Shaping a nanobody to a rubredoxin-like domain

The surface this nanobody covers on its target, a bacterial rubredoxin-like domain-containing protein, mixes loops, short strands and a bit of helix. Aromatic and aliphatic side chains lie among charged ones, most of them acidic.

Target sequence: MDNKFRCKVCGYNYGDYVWGEDGKTPSFEICPCCGTTFGHEDVTIEGIQKKRRDWISGGGKWFVEKERPSNWTMEKQLNEAGIEI

Starting nanobody: QVQLVESGGSLVQPGGSLRLSCAASGRTAGHATIGWFRQAPGKEREFVAAIGLSAGRTNYADSAKGRFTLSRDNTKNTVYLQMNSLKPDDTAVYYCAARFGPPGRRSADEYHYWGQGTQVTVSS

Here is the predicted structure of the unmutated complex.
């Protein structure tokens, strides 16, 4: 599945390109779920993995709690995004 | 949490101009997308325009294109709506609203934080 609309860290479906249509142009917008800036924490695989570990160990808390869907779980989001748990 | 305050609404003659302001405050305010909506008496809220504060991407409704221009001052987390060539049909209460996500969403139910509104009246 092509996840060009999904945050590389937490798998949140942002609803538009996070790194451009070409996958190479960071938007510098903010994931409301994990707080990643597209173009900062998610530039390298190592950065993605570190931010993800920190986010999971903190309980998968939302950067903007009011944006969290009512039936949301971290496990469901990671699974839908194809991110190994 | 985001708190929003509109200002700048006034009575103007047709053909006139107004600049509305929306000041956003709160810890996450600088990351919000700010949308302008308007509501004329007896009508539903109508999307006017939106701008993302972090990256500056914009989205204009067809009724706003060519006459209304968004700008931002990120040092104040403030969005401005410059309205030119005003017509009586532009008479409405103008609301600013906030969401976290791209500015392409135009439905009022996608916006979770709302200001109190500012009255714009265009009268001959």

Numbering runs sequentially along each chain, without an antibody scheme. Every structure and outcome here is computed, not measured in an assay. Each mutant carries one or more swaps in the binder and is compared with the baseline, the best design up to that point.

1. Problem: What does Arg27Gln do in CDR1? Solution: The prediction is essentially unchanged. Arg27 only grazes the target's Phe63, and the shorter, neutral glutamine finds no lasting partner. There seems to be little to lose here, and the starting design remains the baseline.

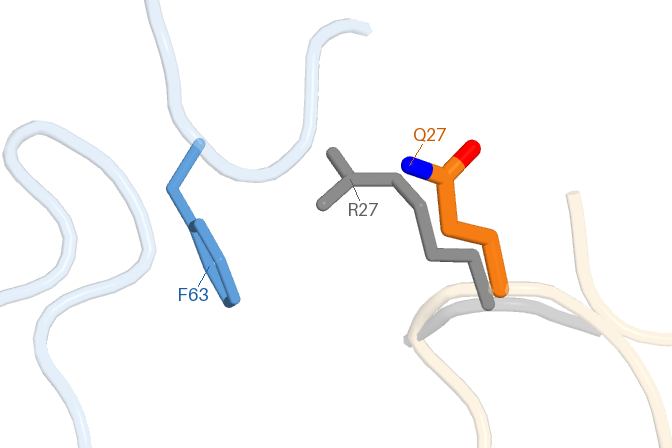
Arg27Gln beside the target's Phe63, with the old side chain gray, the new one orange and target residues blue. Each close-up shows one of several predicted models, with close polar atoms joined by dashes; the text goes by what most predictions agree on, which may be fewer bonds.

2. Problem: How does Phe100Tyr fare in CDR3? Solution: It comes out level, so the baseline stays. Phe100 rests against the target's Val64 and Glu67, with a backbone hydrogen bond to Glu67. Tyrosine gives up Glu67 and lies against the target's Ile30, Phe63 and Val64, a hydrophobic patch that suits an aromatic ring. The gains and losses may cancel.

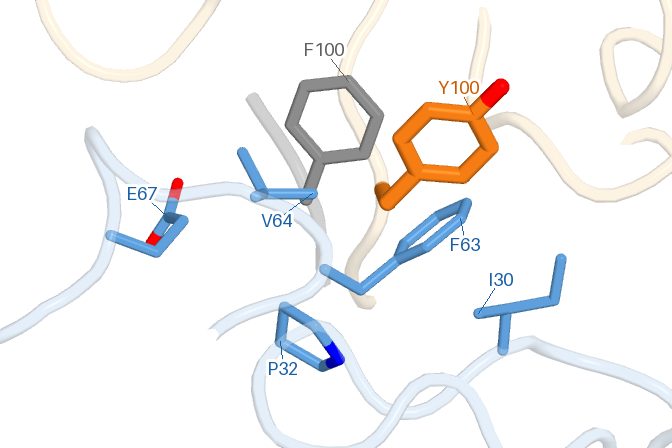
Phe100Tyr with the target's Ile30, Pro32, Phe63, Val64 and Glu67.

3. Problem: What follows from Thr28Asn in CDR1? Solution: The mutant is predicted to bind better and becomes the baseline. Both side chains lean on the target's Phe63, and the new contacts appear in CDR2: binder Ser54 meets the target's Glu29, and binder Arg57 hydrogen-bonds to the backbone of the target's Tyr17. The benefit may therefore be indirect, through a shift in how the nanobody sits.

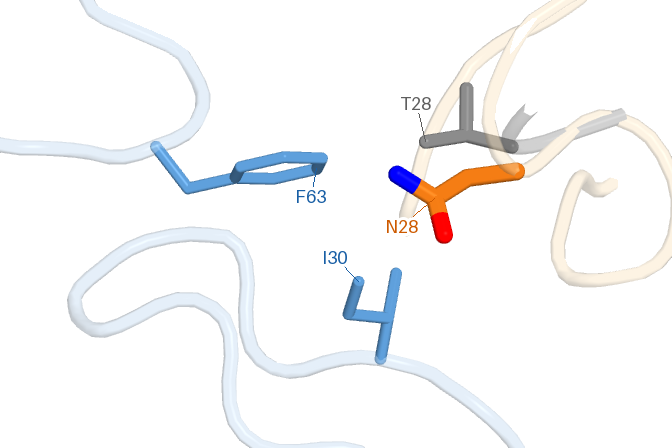
Thr28Asn near the target's Ile30 and Phe63, with the old binder overlaid on the new pose.

4. Problem: What about Ser54Ala+Gly104Ser, in CDR2 and CDR3? Solution: The pair comes out ahead in the prediction, and both swaps are kept. Ser54 touches the target's Phe28 and Glu29 and hydrogen-bonds to the Phe28 backbone; alanine retains only the packing on Phe28. Ser104 brushes the target's Gly15, where glycine had no stable contact. Meanwhile, binder Asn28 moves from the target's Phe63 to Ile30, and binder Ala55 leaves Glu29. The contacts offer no clear explanation, and neither swap can be credited alone.

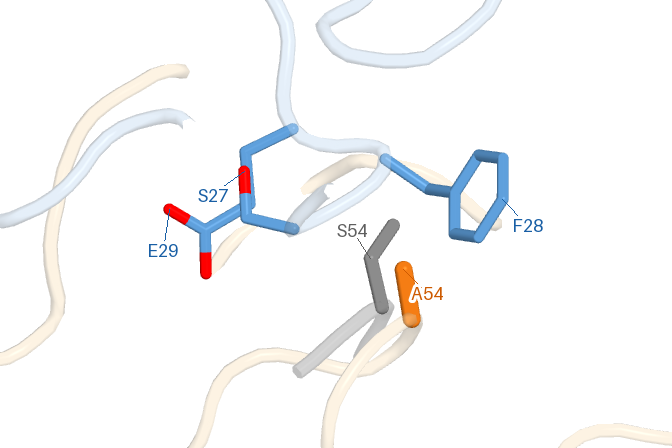
Ser54Ala with the target's Ser27, Phe28 and Glu29.

5. Problem: How does CDR3 respond to Pro102Arg? Solution: This mutant is predicted to bind much worse. Pro102 nestles against the target's Tyr14 and Asp16. Arginine packs and hydrogen-bonds with the target's Tyr14 and Gly15, but loses Asp16 despite their opposite charges. Proline's compact, rigid ring probably supplies a fit and loop shape that new hydrogen bonds cannot replace.

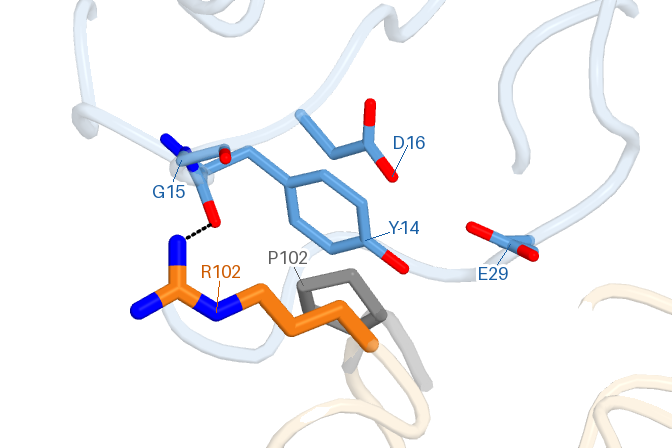
Pro102Arg with the target's Tyr14, Gly15, Asp16 and Glu29.

6. Problem: Where does Arg57Lys+Pro102Lys land? Solution: It lands far behind in the prediction. In CDR2, Arg57 packs on the target's Asp16, forms salt bridges with Asp16 and Glu29, and hydrogen-bonds to the Tyr17 backbone. Lysine keeps only the Asp16 bridge. Lys102 trades proline's packing for hydrogen bonds with the target's Tyr14 and Gly15. Either swap could be costly, and this mutant cannot separate them.

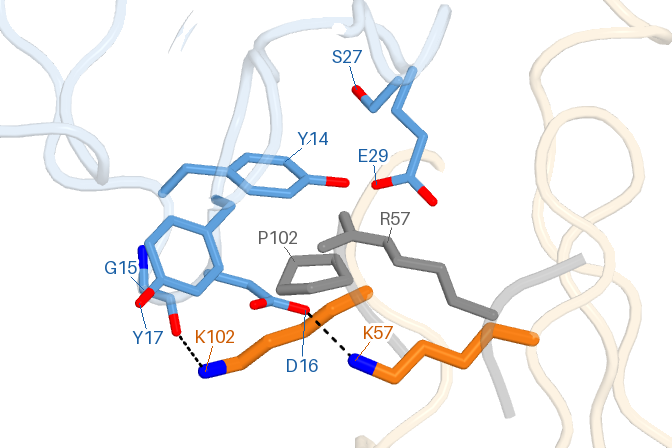
Arg57Lys+Pro102Lys with the target's Tyr14 through Tyr17, Ser27 and Glu29.

7. Problem: What comes of Gly52Thr+Phe100Tyr? Solution: The prediction is a tie, and neither swap is kept. Gly52 in CDR2 has no regular partner, while threonine touches and hydrogen-bonds to the target's Glu29. In this baseline, Phe100 already covers the target's Ile30, Phe63 and Val64, and tyrosine does the same. An added hydrogen bond need not pay, perhaps because both groups must shed water to make it.

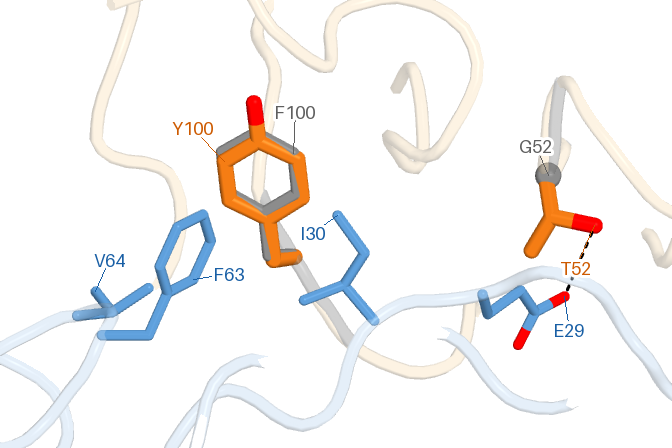
Gly52Thr+Phe100Tyr with the target's Glu29, Ile30, Phe63 and Val64.

8. Problem: And His31Val+Phe100Tyr? Solution: Predicted binding is far worse. In the baseline, His31 of CDR1 hydrogen-bonds to the backbone of the target's Phe28 and rests on Ile30. The mutant cannot be placed reliably on the target, so its contacts are unknown. Since Tyr100 is tolerated in mutants 2 and 7, suspicion falls on valine, whose side chain cannot hydrogen-bond.

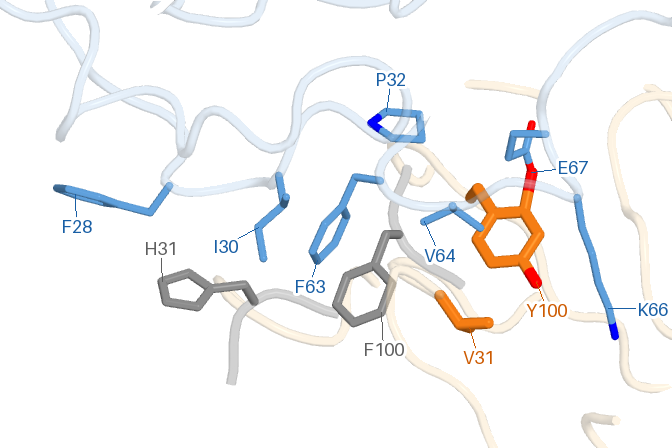
His31Val+Phe100Tyr with target residues including Phe28, Ile30, Phe63 and Val64.

9. Problem: What happens with Arg57Ser? Solution: The mutant falls well behind in the prediction. Serine barely reaches the target's Asp16, and arginine's salt bridges and its bond to the target's Tyr17 disappear. Binder Ala55 picks up packing and a backbone hydrogen bond with the target's Glu29, but these apparently cannot stand in for a long, positive side chain between acidic groups.

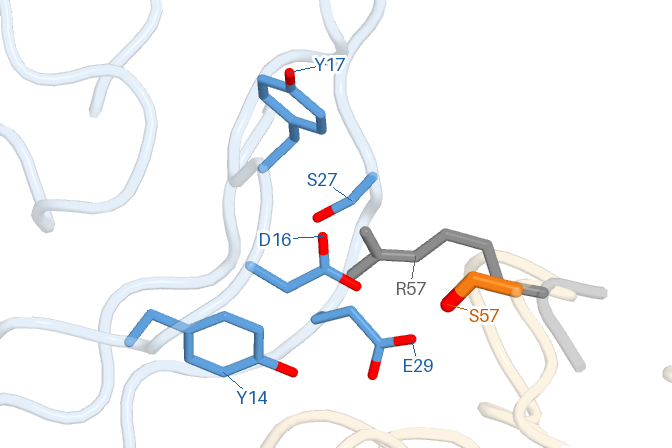
Arg57Ser with the target's Tyr14, Asp16, Tyr17, Ser27 and Glu29.

10. Problem: What is the effect of Gly101Asn in CDR3? Solution: It is predicted to bind worse. Glycine just skims the target's Tyr14, whereas asparagine hydrogen-bonds to the target's Tyr12, and binder Ala54 and Ala55 gain contact with the target's Glu29. These additions do not explain the decline. Possibly the loop needs a backbone bend that glycine adopts most easily.

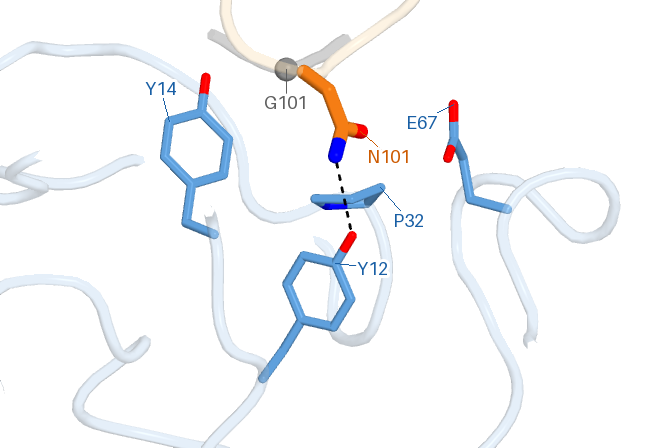
Gly101Asn with the target's Tyr12, Tyr14, Pro32 and Glu67.

11. Problem: How does Gly101Met compare with the baseline? Solution: It comes out behind in the prediction. Methionine reaches the target's Tyr12, Tyr14 and Pro32, plausible partners for a greasy chain. But binder Asn28, Ala54 and Phe100 lose the target's Ile30, Phe28 and Phe63, respectively. With polar and nonpolar replacements both trailing, glycine's small size or flexibility seems to matter.

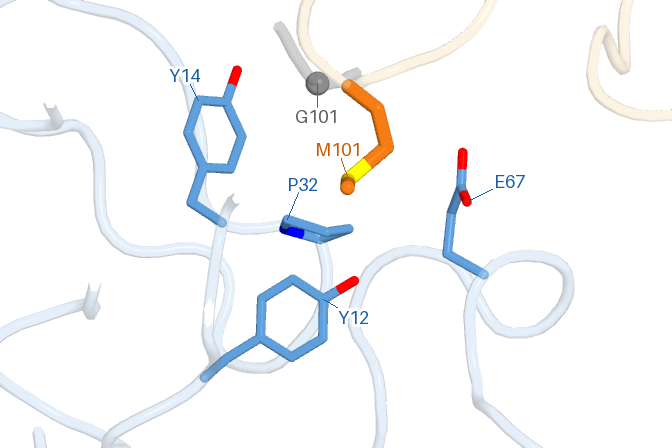
Gly101Met with the target's Tyr12, Tyr14, Pro32 and Glu67.

12. Problem: What does Glu110Tyr bring to CDR3? Solution: The mutant comes out ahead in the prediction and is the new baseline. Old and new side chains alike make only glancing contact with the target's Glu67, so packing does not account for the gain. Removing a negative charge near another may ease repulsion, though this is an inference.

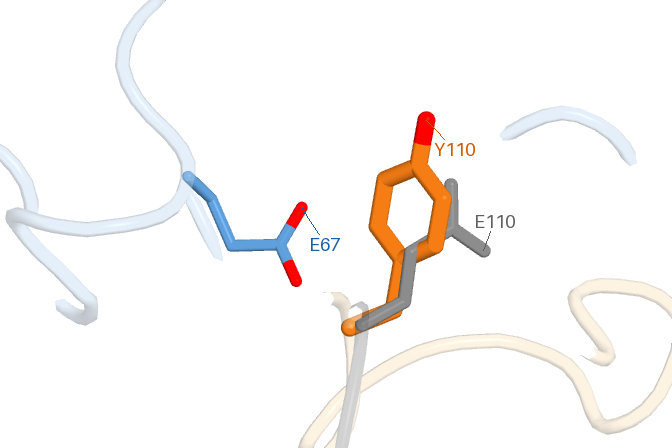
Glu110Tyr beside the target's Glu67.

13. Problem: How does His31Leu turn out? Solution: It is predicted to bind far worse. As with the valine mutant, no trustworthy pose emerges, and this time the swap is alone. Leucine could in principle pack on the target's Ile30, but it cannot copy histidine's hydrogen bond to the target's Phe28 backbone. That bond, or the flat ring making it, likely helps anchor CDR1.

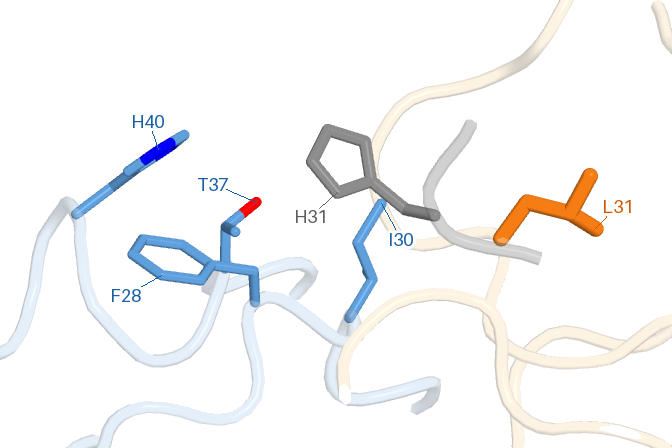
His31Leu overlaid on the earlier design's pose, with the target's Phe28, Ile30, Thr37 and His40.

14. Problem: What does Arg57His change? Solution: The prediction puts it far behind. Histidine, shorter and mostly neutral, hydrogen-bonds to the target's Asp16 but makes no salt bridge and misses Glu29 and Tyr17. Lysine and serine miss them too, suggesting that arginine's broad, charged tip is what spans this site.

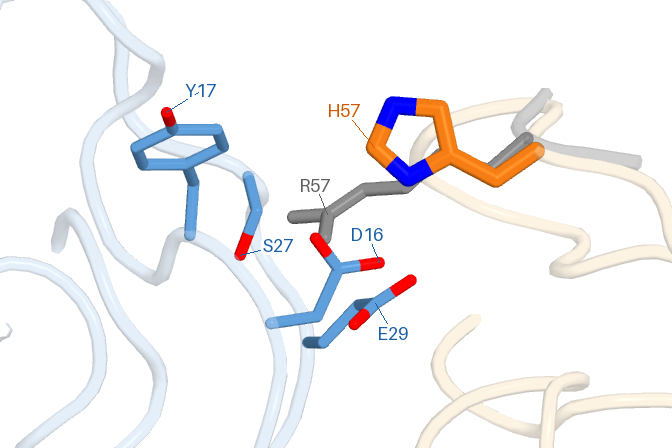
Arg57His with the target's Asp16, Tyr17, Ser27 and Glu29.

15. Problem: What is the result of Ala54Met? Solution: Predicted binding is worse. Methionine sits against the target's Phe28 just as alanine does, while neighboring binder Ala55 shifts from the target's Ser27 to Glu29. The extra bulk finds no new partner and may nudge CDR2 out of place.

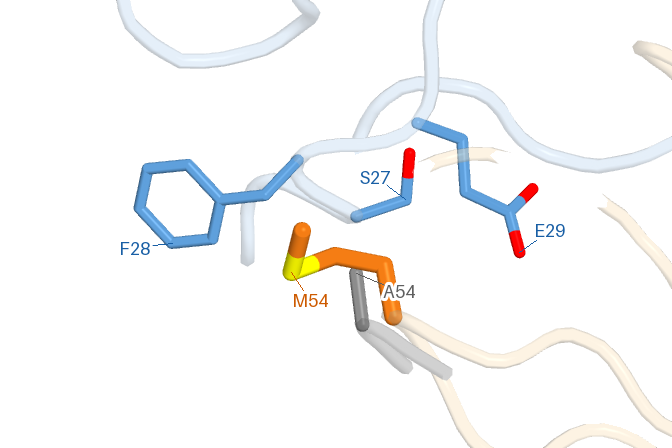
Ala54Met with the target's Ser27, Phe28 and Glu29.

16. Problem: Where does Phe100Ile leave the design? Solution: It is predicted to bind much worse. Isoleucine holds on to the target's Ile30 and Val64 but loses Phe63. Given that tyrosine reaches Phe63 and is tolerated, the patch seems to need the breadth of an aromatic ring as well as hydrophobicity.

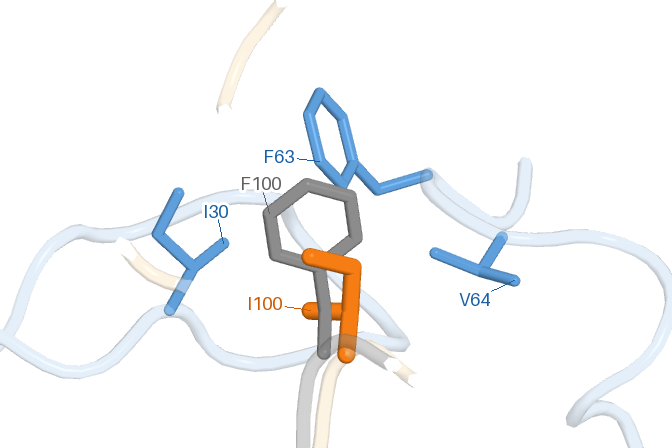
Phe100Ile with the target's Ile30, Phe63 and Val64.

The best design overall is mutant 12, carrying Thr28Asn+Ser54Ala+Gly104Ser+Glu110Tyr. It is predicted to bind far better than the start, with a confidently modelled interface.

Final nanobody: QVQLVESGGSLVQPGGSLRLSCAASGRNAGHATIGWFRQAPGKEREFVAAIGLAAGRTNYADSAKGRFTLSRDNTKNTVYLQMNSLKPDDTAVYYCAARFGPPSRRSADYYHYWGQGTQVTVSS

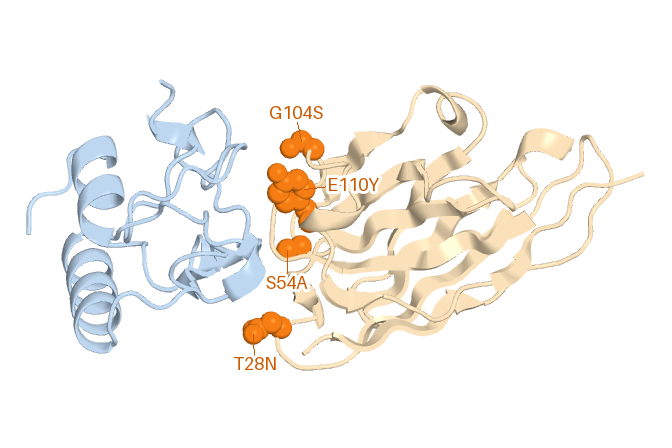
The final complex, with the target pale blue, the binder pale orange and the side chains that differ from the start as orange spheres.

What does this target want from a binder? The predictions favor arginine at binder position 57, spanning the target's Asp16 and Glu29, and histidine at 31, against the target's Phe28 backbone and Ile30. They favor an aromatic ring at 100, over the target's Ile30, Phe63 and Val64, and proline at 102, against the target's Tyr14 and Asp16. In the final model, binder Arg99 and His112 also engage the target's Glu67, though neither is varied here.

Around that core, the predictions prefer glycine at binder position 101, a small residue at 54, asparagine over threonine at 28, and tyrosine over glutamate at 110. Ser104 is supported only together with Ala54. They argue against aliphatic replacements at 31 or 100, giving up Arg57, long positive chains at 102, and extra bulk at 54 or 101, even when a swap offers new contacts.